User: The surface to cover lies in the later part of tRNA pseudouridine synthase B from Nitrosococcus oceani, where helices and neighbouring loops mix greasy side chains with acidic ones. The binder is a 67-residue minibinder. These are the two starting sequences.

Target: MKKQRRFQGQDIHGMLLLDKPVGISSNGALQRVKQIYQARKAGHTGSLDPLANGLLPICLGEATKLSGFLLEADKRYQVMCRLGVVTTTGDADGEVLETHPVNELDRDEVAKFLSGFSGPQEQVPPMYSAIKHQGQRLYKLARQGIEVERKSRQVTIHTIKLTELVNNELGFEVFCSKGTYIRTLAEDIGRALGCGAHVIALRRTQVGSFGASDMISLEELEMLAETNVEALGNLLLPVGQILADWPAVNLIADLAYYLRQGQSVRVPQAPSEGWVRLIECGKGFFGVGRITEDGRIAPRRLIFSQSG

Starting binder: MERFRSERQERLFRALFKTFLKRFKEFFKLYSSGSGSEDEIKRQFKRLFALWRILRKIYRRIIFARR

Modelled complex:
């Protein structure tokens, strides 16, 4: 019974660095990309709000096994805020809650002020977020008017820099750890300035080692599909390049065989701790492993694994 | 690395570039004829420019995809 699998999608593997447009959800963008590639399996690597645009890495096929690692990566954002207005969501999609006068601000003083937001800090996640509470996403509860208590989470602001200050609009660039809510950061900045603020534009420009120059817009992707569907694969990063900044361990066939069977192995030149890419000599990347306390490499994700 | 994988990718790029040139000629006819609306000319230019951007990104990947 070898009925055609075209309806269920193609076995296509890799990662698209999508430039998500404003006005659609991350899942909406994911489904559009999945449809364009006719991919059997797809996932994104950390959502962007509908108001936001910018870098949304989309994993196809076997690359989805690595998507969790990109969720953990540091991110960079370009942010524009409206000073003097507080909204229900912390961004322009929400309703106005408060309006305050905005005094004239000195650029140099604001720049110094923003630098004070760098470092470790705690944030309470907003109700308009994708976090689950007892099986339900917080944003769904928020739409129903239900508010629940949320535990604070530690985040790190690695750098924050003023980029624009004009007409009661405050622009900044921020490089931060996973799980940082830019809407909350903007609210905190506005509160500390004494006038309130909310996000009016948000663009993600970096996820881990991947930056803005590598992105493909949805319009560009659609144009290529319309022109020559066979060329779509040329826009994908190979699965082995997704974690290219991680240390690689080169393995002879015997050791690679044991790792593929789920056995931990000792490799003399391996790092003493952390995550590694597994590369079989003559065959290439086949997965990731973690250095255990006894110095062995334990396999954690195997890519293109067959019973072989 | 082996060159025949580069040659397959190069053939695909050449096919896309030929398509780009064909569409450029069609755009030029529309523009030079004076018969297209301003909105249609702008829309066709955007589509042509998007195709050019993609060709550039594919070419760069072919040139720098050495292993």

What does the patch offer, and where does the binder begin?

Reply: On the target, helix residues M223, L224, A231 and L235 offer greasy surface, while E219, E220 and E226 bring negative charge. The loops add F210, D214, M215 and L237, and N234 is polar. The binder has a short leading loop and two helices, and the model finds no reliable placement for it at the start. Every structure here is modelled, and every outcome is a calculated shift in binding, not one observed in an experiment.

User: The first trial makes three swaps: Y31V near the end of helix 1, and K46R and I54L in helix 2. How does it do?

Reply: Y31V, K46R and I54L together outperform the start in silico, so all three carry forward. The old contacts can't be read without a trustworthy pose. In the new model, L54 rests against target residues E220, M223 and L224, R46 lightly touches E219, and V31 has no lasting contact. A greasy L54 plausibly suits M223 and L224, but the trial can't separate the three swaps.

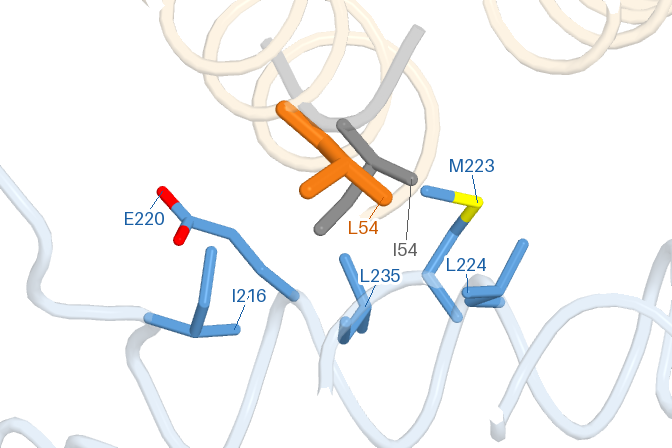
Close-up of I54L near target residues I216, E220, M223, L224 and L235, with the old side chain gray, the new one orange and the target's residues blue. Dashes in these pictures mark polar contacts in a single prediction; only those that persist from model to model count as bonds in the text.

User: Next come Q9I and L16K in helix 1, with R46K in helix 2. What happens?

Reply: With Q9I, L16K and R46K, computed binding goes down sharply, and the incumbent stays. In the incumbent, Q9 hydrogen-bonds to the backbone of the target's N234, L16 sits against L224, and R46 grazes E219. The variant has no dependable pose, so its contacts are unknown. One likely problem is that L16K puts a charge where a greasy side chain met L224, though the swaps aren't tested apart.

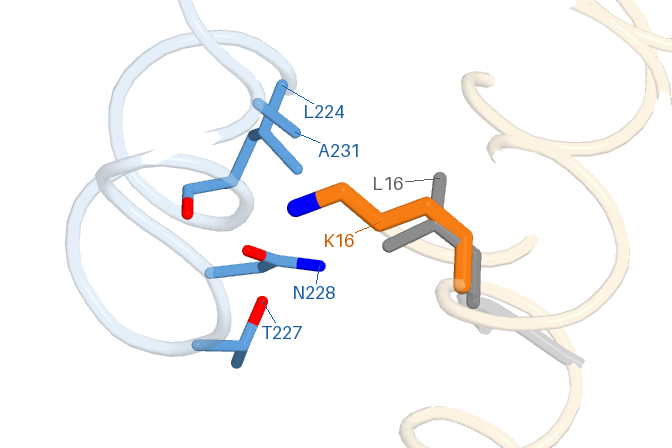
Close-up of L16K, the variant laid onto the earlier design's pose, with target residues L224, T227, N228 and A231.

User: Now a single swap in helix 2, K57R. Does it matter?

Reply: Yes: K57R underperforms the incumbent in silico and is dropped. K57 hydrogen-bonds to the backbone of the target's M215, lies against M215 and E220, and forms a salt bridge with E220. Arginine is also positive, so charge alone doesn't account for the loss. The model can't place this variant reliably, so the contacts offer no further explanation.

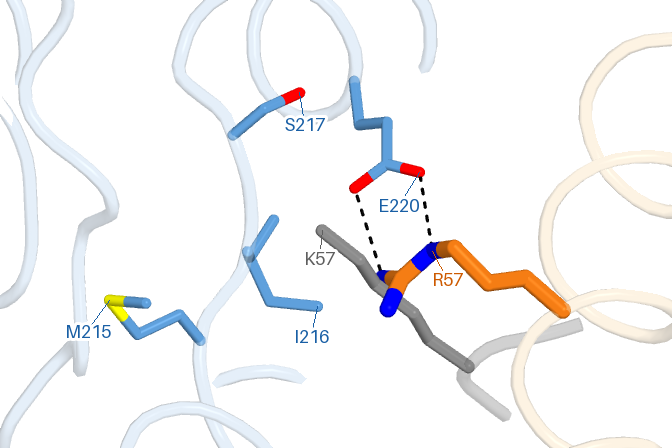
Close-up of K57R with target residues M215, I216, S217 and E220.

User: What about R3W in the leading loop, R8T in helix 1 and R53L in helix 2?

Reply: R3W, R8T and R53L bring a predicted loss, and the incumbent remains. Before, R3 pairs with the target's D214 and lies on F210 and L237, R8 hydrogen-bonds to N234, and R53 pairs with E219 and E220. Afterwards the binder sits differently: W3 and L53 hold nothing steadily, and T8 only brushes L237. Losing two arginines that face target acids probably hurts, but the three swaps share the result.

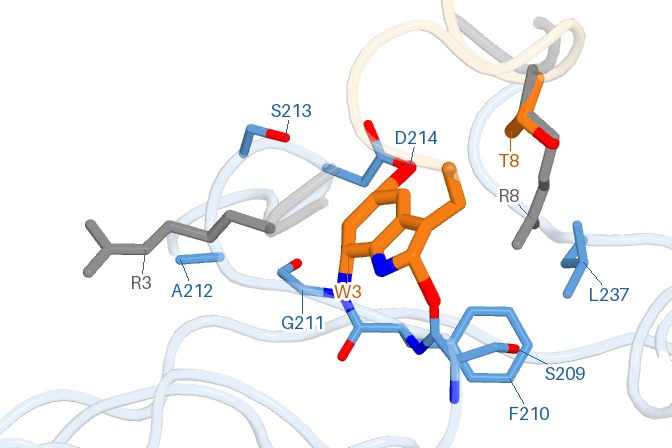
Close-up of R3W and R8T, the old binder laid onto the new pose, with target residues S209, F210, G211, A212, S213, D214 and L237.

User: Then E2T alone, in the leading loop?

Reply: E2T leaves computed binding about level, so it isn't adopted. E2 has only a faint contact with the target's Q241, and T2 has no steady one. The pose shifts, and L16 and L51 lose their contacts with L224 and M223. The even result suggests E2 contributes little here.

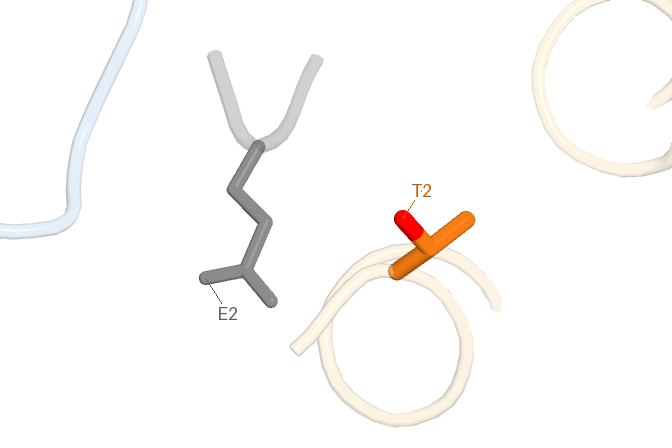
Close-up of E2T, the old binder laid onto the new pose, with no target residue close enough to be drawn.

User: E2T returns, now with R11E in helix 1 and I58V in helix 2. Any different?

Reply: E2T, R11E and I58V together give a predicted gain, and all three join the incumbent. The contacts don't explain it. T2 touches the target's Q241 as lightly as E2 did, and positions 11 and 58 make no steady contact before or after. Elsewhere L12 gains L235 while L16 loses L224. E2T was roughly neutral alone, so the benefit may involve the other two swaps or the combination.

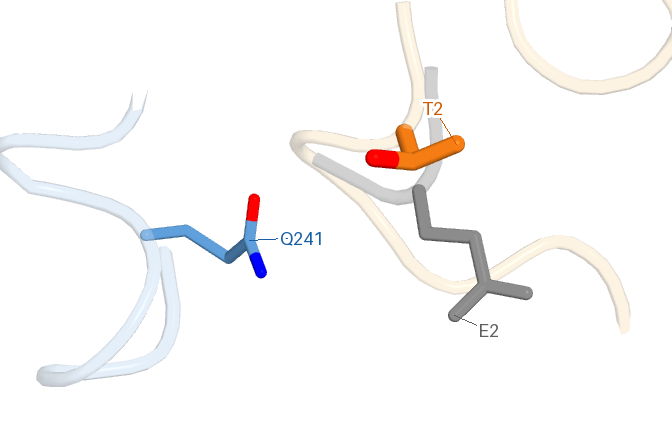
Close-up of E2T with target residue Q241.

User: How do R3E and F4E fare, side by side in the leading loop?

Reply: R3E and F4E underperform badly in silico, so the incumbent holds. R3 pairs with the target's D214, hydrogen-bonds to S209 and its backbone, and lies on F210 and L237; F4 covers D214 and L237. Neither glutamate keeps a steady contact, and R8 loses its hydrogen bond to N234. Two new negative charges probably fit poorly near D214, though their separate effects are unknown.

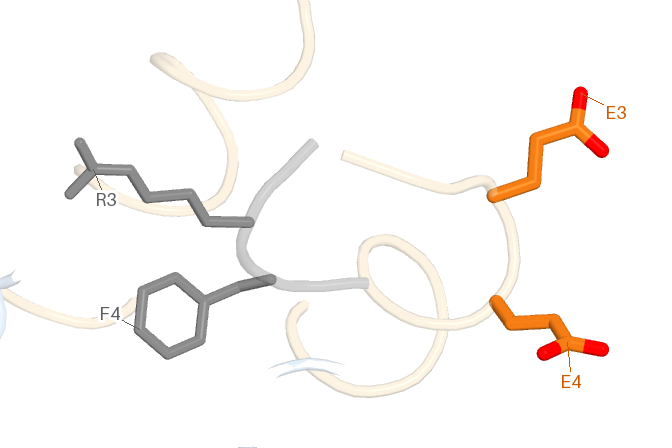
Close-up of R3E and F4E, the old binder laid onto the new pose, with no target residue close enough to be drawn.

User: And L12F, a lone swap in helix 1?

Reply: L12F outperforms the incumbent in silico and replaces it. L12 lies against the target's N234 and L235; F12 keeps both and also reaches L224 and A231. The larger aromatic side chain likely covers more greasy surface. That comes despite lost contacts elsewhere, including F4 with D214, L54 with I216 and R61 with the backbone of D214.

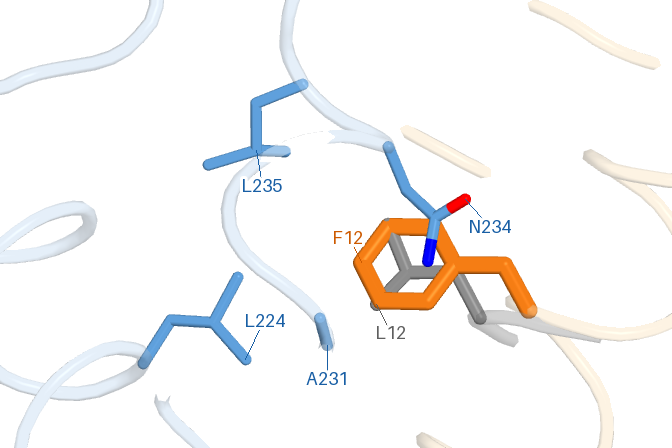
Close-up of L12F with target residues L224, A231, N234 and L235.

User: With F12 in place, K57R is tried alone again. Same question?

Reply: K57R now causes a large predicted loss, and K57 stays. This time the pose is readable: R57 keeps the hydrogen bond to the backbone of the target's M215, the packing on M215 and the salt bridge with E220, but no longer lies against E220. R53 and L54 also lose packing on E220, and R8 on N234. Arginine's bulkier end group may fit less well here, even with the charge preserved.

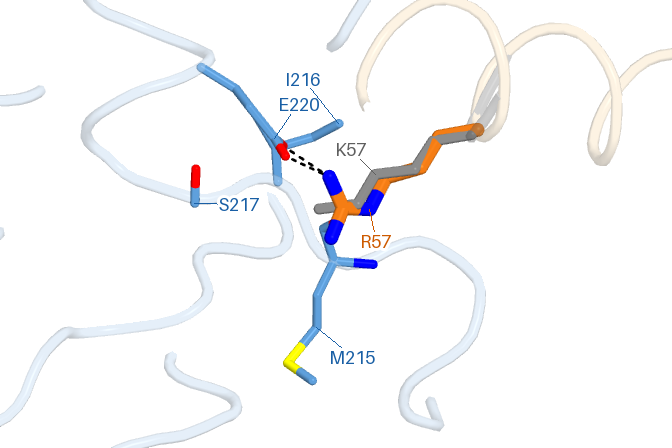
Close-up of K57R with target residues M215, I216, S217 and E220.

User: What if F12L is combined with Q44L and L54I, the latter two in helix 2?

Reply: F12L, Q44L and L54I send computed binding far down, and none is kept. L12 holds only the target's N234, whereas F12 also covers L224, A231 and L235. I54 trades M223 for L235, and position 44 has no steady contact either way. The pose shifts too: R5 takes up D214 and F210 as R3 lets go of S209, F210 and L237. Less greasy coverage at position 12 is a plausible part of the loss, not a proven sole cause.

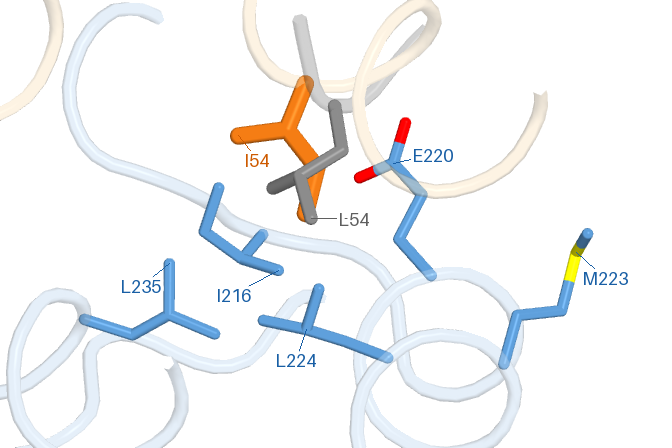
Close-up of L54I with target residues I216, E220, M223, L224 and L235.

User: Next, R8N and A15L in helix 1, plus K57R in helix 2?

Reply: R8N, A15L and K57R together rank far below the incumbent in the predictions, which therefore stands. R8 hydrogen-bonds to the target's N234 and to the backbone of G233, A15 has no steady contact, and K57 holds M215 and E220. No new contact can be trusted, because the pose is unreliable. K57R has already cost predicted binding alone, so this trial says little about the other two.

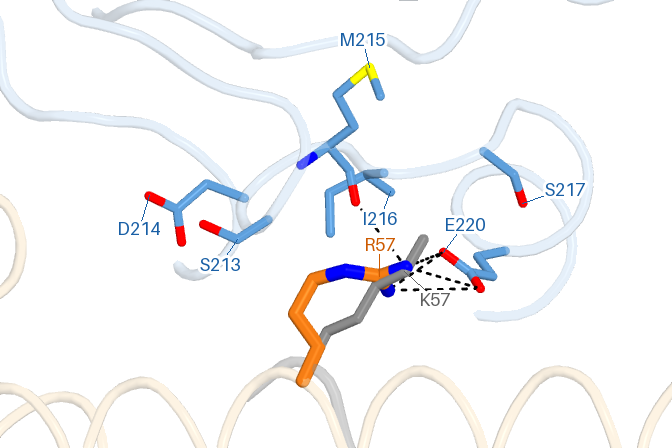
Close-up of K57R with target residues S213, D214, M215, I216, S217 and E220.

User: A15L comes back, paired with A50L in helix 2. Where does that lead?

Reply: A15L and A50L produce a predicted gain, and both enter the incumbent. L15 lightly meets the target's N228 and A231, where A15 had nothing steady. L50 keeps E219 and M223 but loses A50's contact with E220. R53 loses its salt bridge with E219, and R8 and L54 lose some packing. Extra greasy bulk may help, but the contact changes are mixed and the swaps aren't separated.

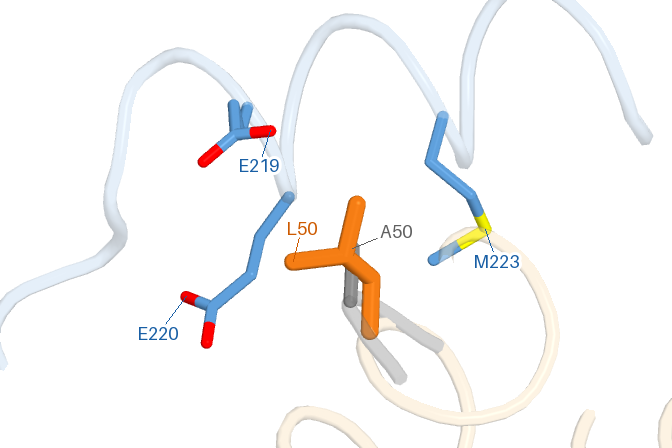
Close-up of A50L with target residues E219, E220 and M223.

User: And R3P in the leading loop with K57R?

Reply: R3P and K57R underperform in silico, leaving the incumbent unchanged. P3 swaps R3's contact with the target's Q241 for F210 and L237. R57 keeps its M215 backbone hydrogen bond and E220 salt bridge, but packs on I216 instead of E220. New contacts at F4, L15 and R23 accompany lost hydrogen bonds from R8 and Q9 to N234. Those losses may outweigh the gains, with K57R again a likely contributor.

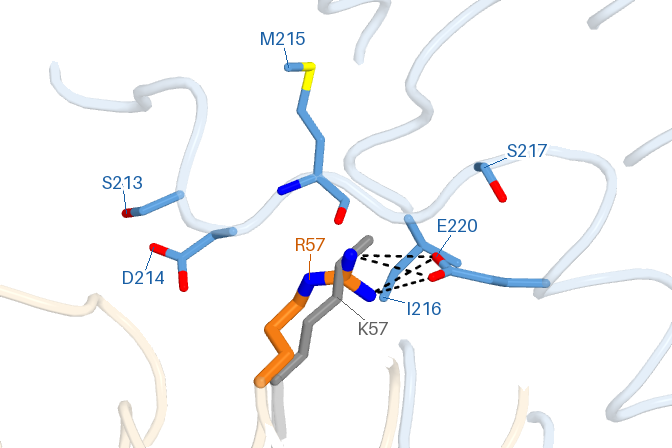
Close-up of K57R with target residues S213, D214, M215, I216, S217 and E220.

User: How about M1L at the start of the loop, with R53D and R61Y in helix 2?

Reply: M1L, R53D and R61Y bring a steep predicted loss, and the incumbent survives. R53 pairs with the target's E220; D53 puts a like charge beside it, a probable source of repulsion. Y61 keeps only a light touch on D214, where R61 also reached I216, N234 and L235. L1 moves from S209 and D214 to Q241, again lightly. The swaps can't be ranked against one another.

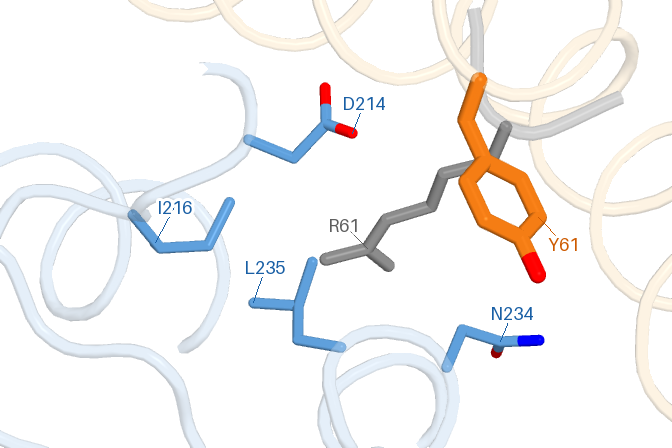
Close-up of R61Y with target residues D214, I216, N234 and L235.

User: So which design finishes best?

Reply: The incumbent set by A15L and A50L is the overall best. It far outperforms the start in silico, and its modelled interface is now confident.

Final binder: MTRFRSERQEEFFRLLFKTFLKRFKEFFKLVSSGSGSEDEIKRQFRRLFLLWRLLRKVYRRIIFARR

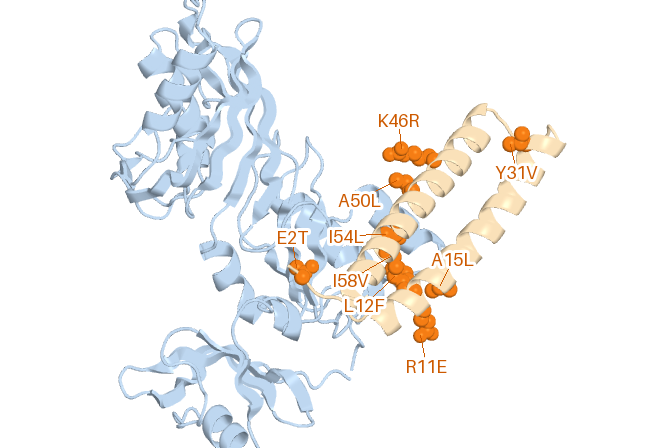
The whole final complex, with the target pale blue, the binder pale orange and the side chains that differ from the start as orange spheres.

User: What does this target want from a binder?

Reply: The predictions favor a greasy core flanked by positive charge. At position 12, a large aromatic side chain is the best-supported choice: F12 covers the target's L224, N234 and L235. Leucines at 50, 51 and 54 meet M223 and L224, though the gains with L50 and L54 came in combinations.

Keep lysine at 57, where it engages E220 and the backbone of M215. Arginine loses there even alone, so matching the charge isn't enough. Arginines at 46, 47 and 53 pair with E219, E226 and E220 respectively; at 53, both leucine and aspartate appeared in losing sets. Polar R8 and Q9 serve N234, and their replacements also lost only in company.

In the leading loop, the predictions advise against acidic side chains at 3 and 4, near D214. Avoid placing a charge where a greasy side chain meets L224, too, while remembering that L16K was never tested alone.